Antibody variants against the RNA polymerase subunit Rpo4

The target, DNA-directed RNA polymerase subunit Rpo4: MTLEDEERYVSLVEVKNILKKVQKARKKERKELIYEQKTALRHAETFAKLSLSKTKNLIKELLENVEPIEEKHAYKIADLLPTHEDDVKTLFAKERVHLGDEDIKKILEIVHKNMS

The starting antibody Fv: VH: EVQLLESGGGLVQPGGSLRLSCAASGFTFSNYAMSWVRQAPGKGLEWVSSISNGGRDIYYADSVKGRFTISRDNSKNTLYLQMNSLRAEDTAVYYCARGLRKKIMSAKGMEVWGQGTTVTVSS VL: QAVLTQPASLSASPGASASLTCTLRSGISVDYRKVYWYQQKPGSPPQYLLRYISDLYKQQGSGVPSRFSGSKDASANAGILLISGLQSEDEADYYCMIRHGSSRVFGGGTKLTVL

The predicted pose of the binder on its target:
């Protein structure tokens, strides 16, 4: 592994913002994004629903208010924005986390608050 | 002011039962998850049980499953722990602790703890 | 193997820093996990200090001095409580805690002595 082993979770909106920044820099050099970057930017532009500031607040509120939610779960919720109990249950069906009924309700409240 | 006050501890023989109570005041009890945490003499902290703010989600440590029952009465602002089939290793100070809020507000661990009530199980 | 391992004791001088470790069992990664820290002084119930996930996501308990801070050592698979500018009142037992499955698990605690 290289010294680039510092891994962190990133949201779709963050990926969008990073790739737009890279695109702007490359345009100054009269270059385009490479194919993989163009494809990733198109995906992020299509599916990132919240602003960066609302996404950060959503992740913070999930981590602070929903005990079973770890960092990877908070980012997954922020990208997918589940609006119904079944969506949350499906999203976590293969996770090693146990969500109680009141945890699910709290997740939905936090998502709704940040989508308005 | 926010307070938690445990009661119901005492001396009991192995196989006996006790019911602990935790009276809450100074906050909206029904908005918070609650926990029991115990500490044997000279030992560290051991989580015992937790209950969600509405009482629907209930969890136990493996060491107490089937013997202990956590409950709450939100109309009386009281948390309970029914302890049955008590063993010598259940001897400890039992603390109640206020957990996460129901309402969305900043940040919580178990920030409020009671003074504890002592349970001694011996022949 | 214990889920969380803490050294039983640690000593440090007034004004110095103490670094208290909380090592997670092999197979349980610290990297994305909430690590909670509690202080307990003799004769008193525990008090919540802080929760640490990363520098982006951390929370200080109410009234807890900023000289208490959290971090992680990913190569050691450990949470760390750093206490800088040690004062005599910092002499206490310190516990880490994580959620593991549906359970909450405390470390065995570290007795910090300030000499």
């Amino acid at each position: 592994m290289t010294l680039e082993d510092e891994e962190r979770y990133v949201s779709l909106v963050e990926v969008k913002n990073i790739l737009k920044k890279v695109q702007k820099a490359r345009k100054k050099e009269r270059k385009e994004l490479i194919y993989e970057q163009k494809t990733a930017l198109r995906h992020a532009e299509t599916f990132a629903k919240l602003s960066l500031s609302k996404t950060k607040n959503l992740i913070k509120e999930l981590l602070e208010n929903v005990e079973p939610i770890e960092e990877k779960h908070a980012y997954k919720i922020a990208d997918l924005l589940p609006t119904h109990e079944d969506d949350v249950k499906t999203l976590f069906a293969k996770e090693r986390v146990h969500l109680g009924d009141e945890d699910i309700k709290k997740i939905l409240e936090i998502v709704h608050k940040n989508m308005s | 002011e926010v307070q938690l006050l445990e009661s119901g501890g005492g001396l009991v023989q192995p196989g006996g039962s006790l019911r602990l109570s935790c009276a809450a005041s100074g906050f909206t009890f029904s908005n918070y998850a609650m926990s029991w945490v115990r500490q044997a003499p000279g030992k560290g902290l051991e989580w015992v049980s937790s209950i969600s703010n509405g009482g629907r989600d209930i969890y136990y440590a493996d060491s107490v499953k089937g013997r202990f029952t956590i409950s709450r009465d939100n109309s009386k602002n009281t948390l309970y722990l029914q302890m049955n089939s008590l063993r010598a290793e259940d001897t400890a100070v039992y603390y109640c602790a206020r957990g996460l809020r129901k309402k969305i507000m900043s940040a919580k661990g178990m920030e409020v703890w009671g003074q504890g009530t002592t349970v001694t199980v011996s022949s | 193997q214990a889920v969380l391992t803490q050294p039983a004791s640690l000593s440090a001088s007034p004004g110095a820093s103490a670094s208290l470790t909380c090592t997670l069992r092999s197979g349980i990664s610290v990297d994305y996990r909430k690590v909670y820290w509690y202080q307990q002084k003799p004769g008193s119930p525990p008090q919540y200090l802080l929760r640490y996930i990363s520098d982006l996501y951390k929370q200080q308990g109410s009234g807890v001095p900023s000289r208490f801070s959290g971090s992680k050592d990913a190569s050691a698979n450990a949470g760390i409580l750093l206490i800088s500018g040690l004062q005599s009142e910092d002499e206490a037992d310190y516990y880490c805690m994580i959620r593991h499955g549906s359970s909450r698990v405390f470390g065995g605690g570290t007795k910090l002595t300030v000499l």

The site has two main patches, both rich in acidic residues. Mostly VL covers the helices and loop from target Ile59 to Tyr75, while CDR-H2 of VH meets target His98 to Asp103. Antibody residues carry a VH or VL label and are numbered sequentially along each chain; unlabelled residues belong to the target. Every structure and binding outcome here is a computational prediction, not a measurement. Each design is made from, and compared with, the best so far, called the incumbent.

Problem: What does mutating VH tyrosine 59 to lysine do?

Solution: Predicted affinity is far lower. The tyrosine rests against His98, and a flexible, charged lysine probably substitutes poorly for its ring. The design yields no reliable pose in which to check this.

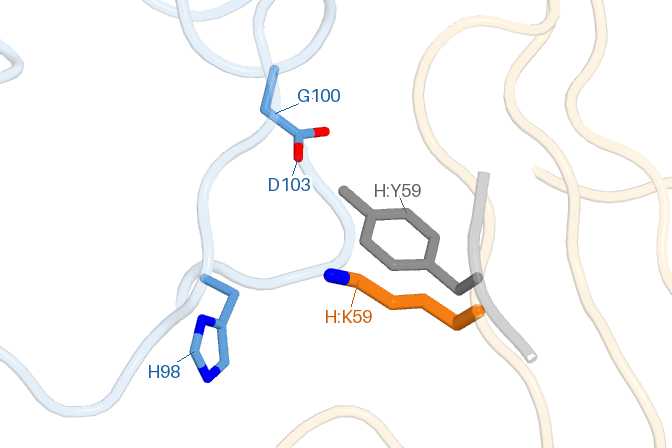
VH tyrosine 59 (gray) to lysine (orange), with target His98, Gly100 and Asp103 in blue. Throughout, dashed lines are the polar contacts of just the one model drawn; the text counts only contacts that most of the models share.

Problem: How does VL arginine 99 to serine fare?

Solution: It is predicted to bind far more weakly. The arginine lies against Glu67 and Pro68 and hydrogen-bonds to the His98 backbone. The new pose is uncertain, but serine is plausibly too short to reach these residues.

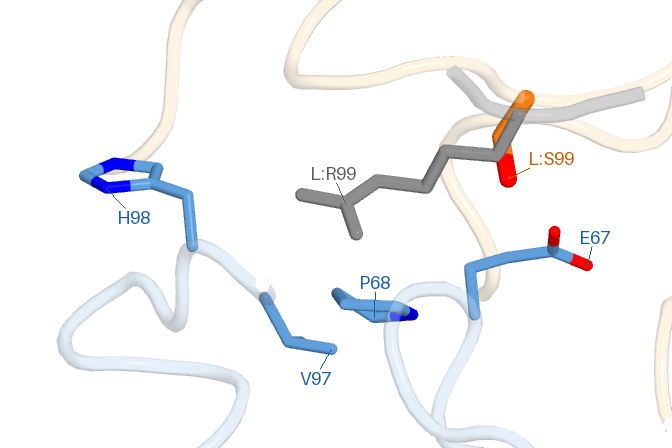
VL arginine 99 to serine, with target Glu67, Pro68 and His98.

Problem: What follows from VL arginine 33 to aspartate plus VL tyrosine 57 to leucine?

Solution: Predicted affinity is much lower, and no dependable pose emerges. The arginine only grazes Glu70, which aspartate might repel. The tyrosine covers Ile59, Lys60, Leu63, Glu71 and Tyr75, hydrogen-bonding to the last. Either mutation could be responsible.

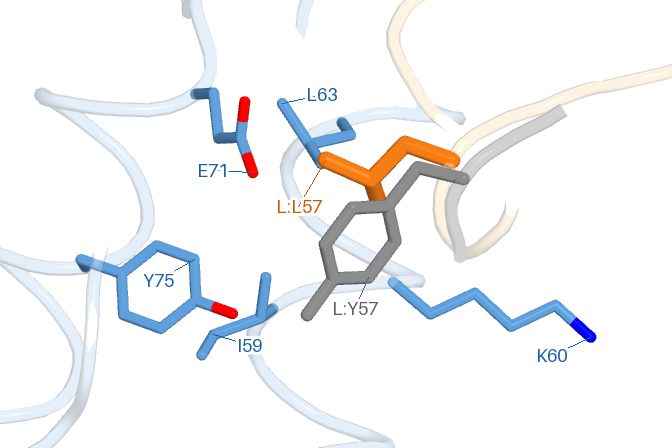
VL tyrosine 57 to leucine, overlaid on the incumbent's pose, with target Leu63, Glu71 and Tyr75.

Problem: What about VH aspartate 57 to serine?

Solution: The design is predicted to bind much more weakly and cannot be placed confidently. Despite nearby negative charges, the aspartate hydrogen-bonds to the backbone of Asp101 and Glu102. Those bonds apparently outweigh the repulsion.

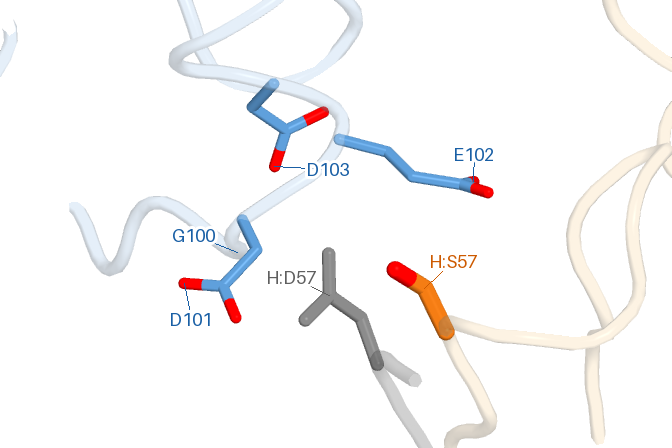
VH aspartate 57 to serine, with target Gly100 through Asp103.

Problem: What happens with VL arginine 33 to lysine and VL arginine 104 to lysine?

Solution: Predicted affinity is far lower, with the pose unresolved. In the incumbent, VL Arg104 forms a salt bridge with Glu67, while VL Arg33 brushes Glu70. Charge is preserved, so arginine's reach or hydrogen-bonding geometry probably matters at one or both positions.

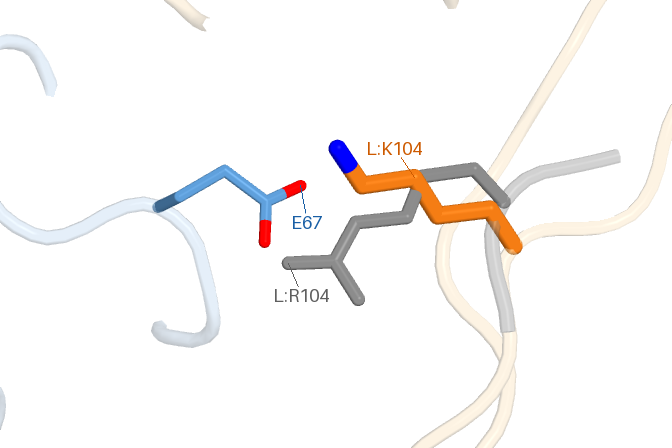
VL arginine 104 to lysine, with target Glu67.

Problem: How does VL tyrosine 32 to glycine compare?

Solution: It is predicted to bind more tightly and becomes the incumbent. Glycine gives up packing against Tyr9 and Glu71 but keeps the backbone-to-backbone hydrogen bond with Glu71. Neighbouring VL Arg33 gains a salt bridge to Glu70, although CDR-H3 loses some packing. Removing the ring may let CDR-L1 settle more favorably.

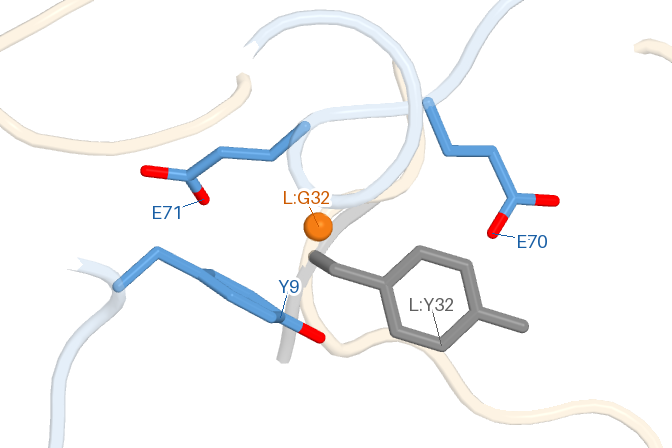
VL tyrosine 32 to glycine, with target Tyr9, Glu70 and Glu71.

Problem: What comes of VL serine 54 to asparagine with VL arginine 99 to isoleucine?

Solution: Predicted affinity is higher, and both mutations carry forward. Asparagine hydrogen-bonds to Glu71, which serine hardly reaches. Isoleucine keeps the packing against Glu67 and Pro68 while losing the incumbent's Glu67 salt bridge and His98 backbone bond. Given the earlier serine result, bulk may matter more than charge at VL 99, though neither mutation is tested alone.

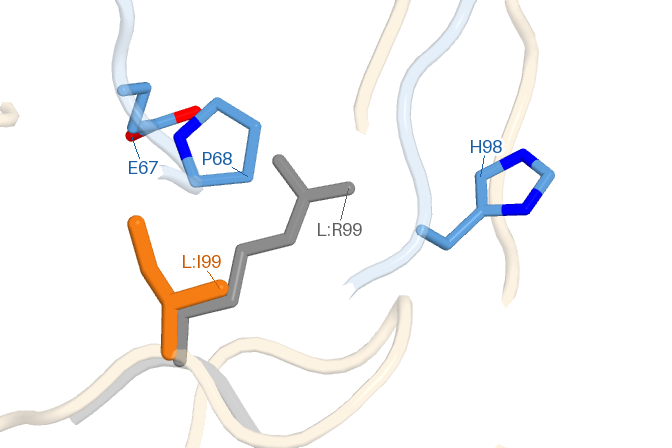
VL arginine 99 to isoleucine, with target Glu67, Pro68 and His98.

Problem: What do VH glycine 55 to aspartate and VL lysine 34 to serine do together?

Solution: The design is predicted to bind far more weakly and lacks a trustworthy pose. The lysine hydrogen-bonds to the backbone of Leu63, Val66 and Glu67, probably beyond serine's reach. The glycine's backbone bonds to Glu102, which aspartate might repel. Both could contribute.

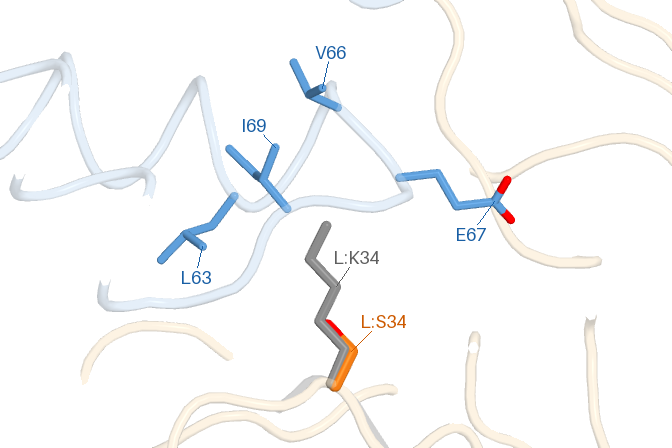
VL lysine 34 to serine, overlaid on the incumbent's pose, with target Leu63, Val66, Glu67 and Ile69.

Problem: What is the effect of VL tyrosine 57 to histidine?

Solution: Predicted affinity is about the same, so the incumbent stays. Of the tyrosine's partners, histidine retains only Leu63. Elsewhere, CDR-H2 loses hydrogen bonds to Glu102, while VH Ile104 gains packing against Glu109 and Ile110. The tyrosine's broad contact seems dispensable.

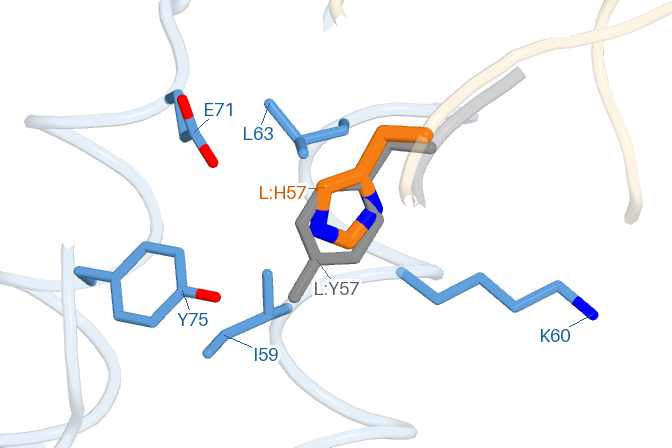
VL tyrosine 57 to histidine, with target Ile59, Lys60, Leu63, Glu71 and Tyr75.

Problem: How does VH methionine 105 to serine fare alongside VL glycine 32 to tyrosine?

Solution: The pair is predicted to bind more weakly. Neither residue at VH 105 holds a steady target contact, while the tyrosine recovers its packing against Tyr9 and Glu71. Since it reverses an earlier gain, the tyrosine is the likelier cause.

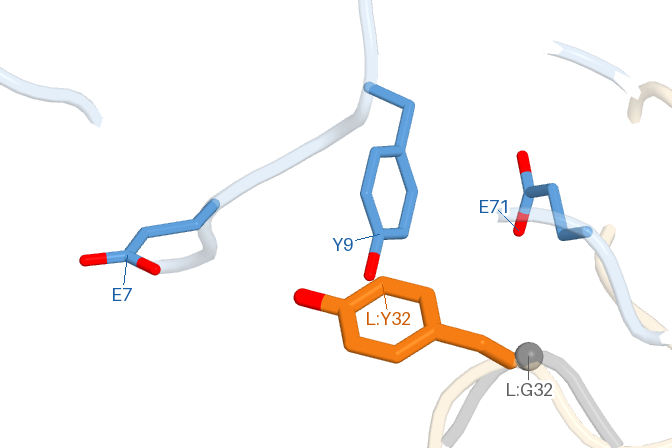
VL glycine 32 to tyrosine, with target Glu7, Tyr9 and Glu71.

Problem: What does VH alanine 107 to histidine do?

Solution: Predicted affinity is essentially unchanged, and alanine stays. Neither side chain consistently touches the target. VH Asn53 loses its hydrogen bond to Glu102 at no evident cost.

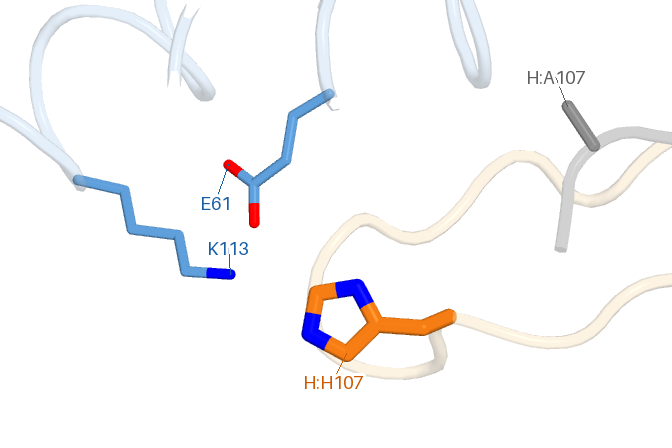
VH alanine 107 to histidine, the incumbent overlaid on the new pose, with target Glu61 and Lys113.

Problem: What about VH methionine 105 to glutamine with VH alanine 107 to arginine?

Solution: This design is predicted to bind about as tightly, and is not kept. Neither position engages the target steadily before or after, which may explain the tolerance.

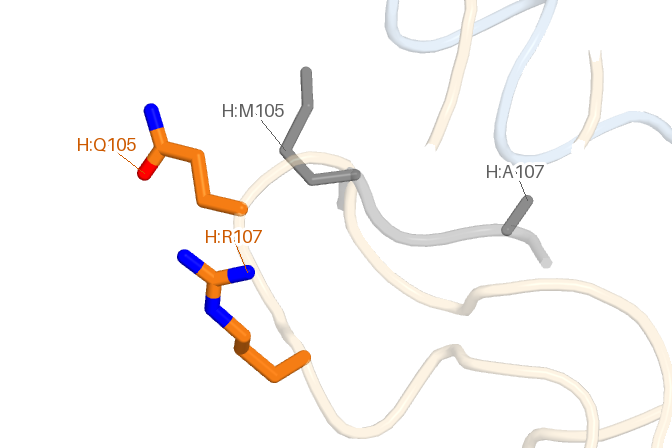
VH methionine 105 to glutamine and VH alanine 107 to arginine, the incumbent overlaid on the new pose.

Problem: How does VH lysine 102 to proline compare?

Solution: Predicted affinity holds level, leaving the incumbent in place. Both residues merely skim Asn65, so the lysine side chain seems to contribute little.

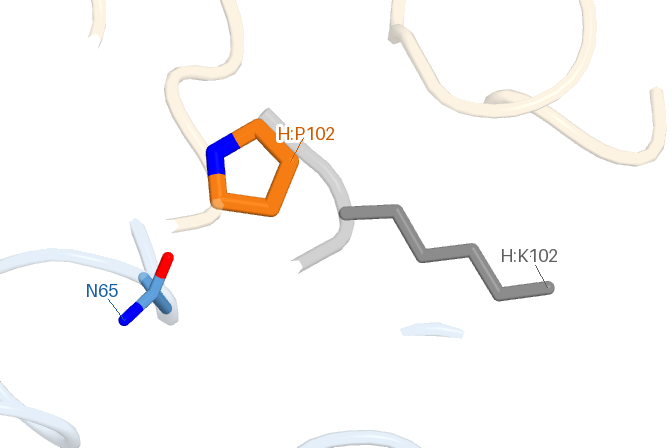
VH lysine 102 to proline, the incumbent overlaid on the new pose, with target Asn65.

Problem: What follows from VH asparagine 53 to isoleucine?

Solution: Predicted affinity is higher, making this the incumbent. The position now hydrogen-bonds to Glu102 through its backbone instead of its side chain. VH Arg56 gains packing against Asp101, and VH Leu100 against Asn65. The branched isoleucine may favor a loop shape that presents its backbone to Glu102.

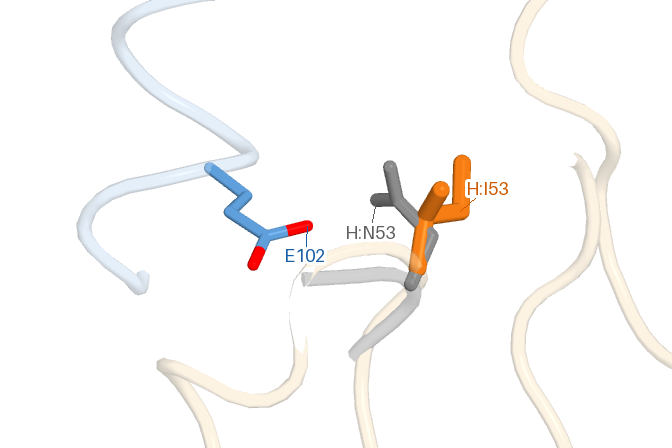
VH asparagine 53 to isoleucine, with target Glu102.

Problem: What happens with VH glycine 54 to leucine and VL tyrosine 57 to valine?

Solution: Predicted affinity is similar, and neither mutation is kept. Leucine preserves the backbone bond to Glu102 and adds packing there. Valine touches Lys60 and Leu63 but loses the tyrosine's other contacts. The mutations may offset each other, or both be nearly neutral.

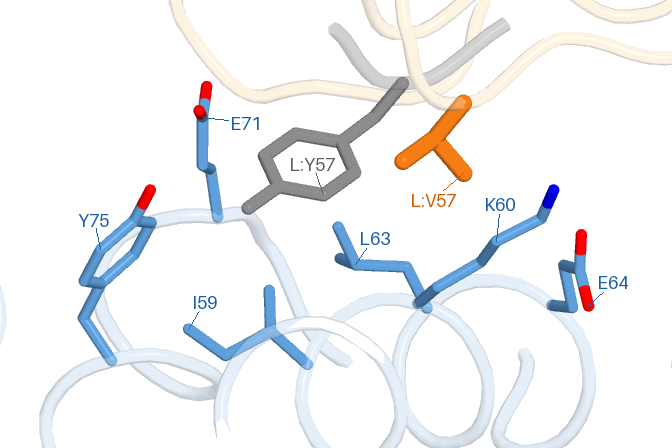
VL tyrosine 57 to valine, with target Lys60, Leu63, Glu71 and Tyr75.

Problem: What comes of VL asparagine 54 to tyrosine plus VL isoleucine 99 to glutamine?

Solution: The design is predicted to bind far more weakly. Tyrosine replaces the Glu71 hydrogen bond with packing, and glutamine keeps Pro68 but loses Glu67. VL Ile53 and VL Tyr57 also lose contact with Glu71, and the latter its Tyr75 hydrogen bond. The new ring may displace CDR-L2, but the two effects cannot be separated.

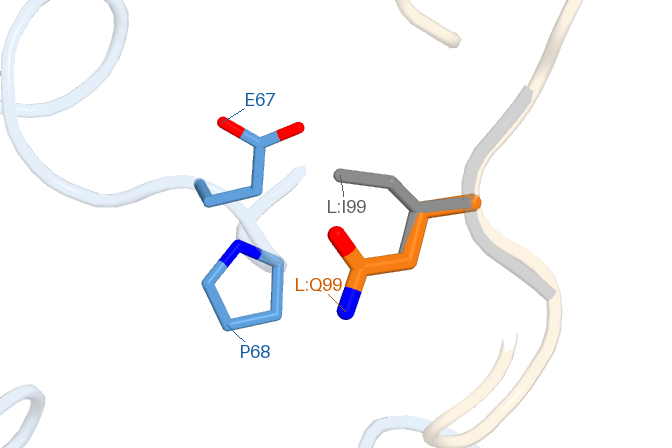
VL isoleucine 99 to glutamine, with target Glu67 and Pro68.

Problem: How does VH glycine 55 to glutamate fare with VL isoleucine 53 to valine?

Solution: Predicted affinity hardly moves, and the incumbent stands. Glutamate keeps the backbone bond to Glu102, while valine loses Leu63 and only grazes Glu71. Tolerance of an acid at VH 55 suggests that losing VL Lys34 is the larger problem in the earlier pair.

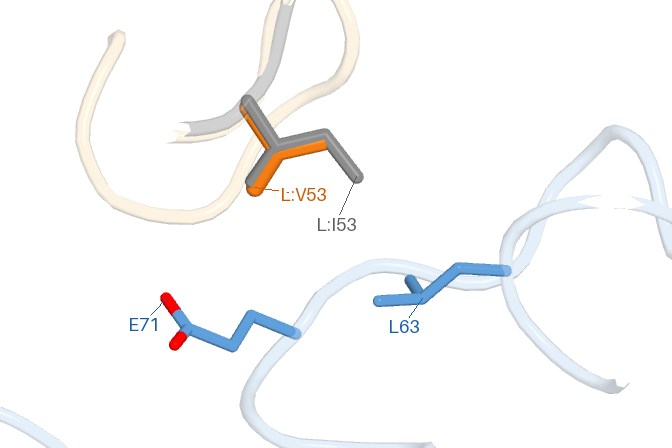
VL isoleucine 53 to valine, with target Leu63 and Glu71.

The best design overall combines VH asparagine 53 to isoleucine, VL tyrosine 32 to glycine, VL serine 54 to asparagine and VL arginine 99 to isoleucine. It is predicted to bind far more tightly than the start, with a confidently modelled interface.

Its sequence: VH: EVQLLESGGGLVQPGGSLRLSCAASGFTFSNYAMSWVRQAPGKGLEWVSSISIGGRDIYYADSVKGRFTISRDNSKNTLYLQMNSLRAEDTAVYYCARGLRKKIMSAKGMEVWGQGTTVTVSS VL: QAVLTQPASLSASPGASASLTCTLRSGISVDGRKVYWYQQKPGSPPQYLLRYINDLYKQQGSGVPSRFSGSKDASANAGILLISGLQSEDEADYYCMIIHGSSRVFGGGTKLTVL

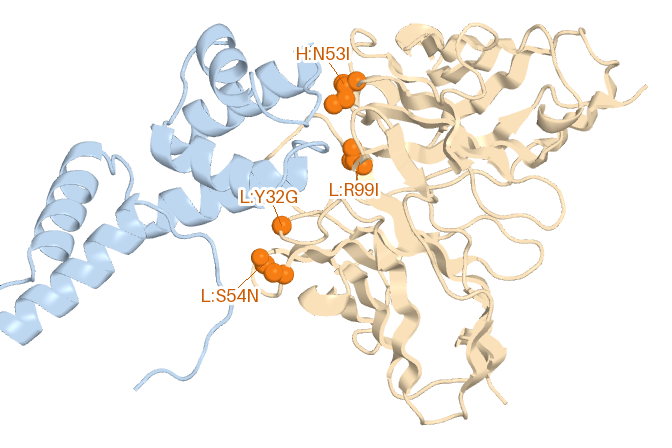
The whole final complex, target pale blue and antibody pale orange, with side chains that differ from the start as orange spheres.

Around Glu102, the predictions favor a CDR-H2 that offers backbone hydrogen bonds from VH 53 to 56, with isoleucine at VH 53. They also favor aspartate at VH 57 against the target backbone and tyrosine at VH 59 against His98.

Along Leu63 to Glu71, they favor glycine at VL 32. Paired mutations point less directly to lysine at VL 34 for the target backbone, arginines at VL 33 and VL 104 for Glu70 and Glu67, a compact hydrogen-bond donor at VL 54, and enough nonpolar bulk at VL 99 to cover Glu67 and Pro68.

VH 102, VH 105 and VH 107 appear permissive, and VL 57 accepts some smaller side chains. The predictions argue against lysine at VH 59, tyrosine at VL 32, and serine at VH 57, VL 99 or, probably, VL 34. They also discourage choosing residues by charge alone: even on this acidic site, reach and backbone hydrogen bonding seem to matter at least as much.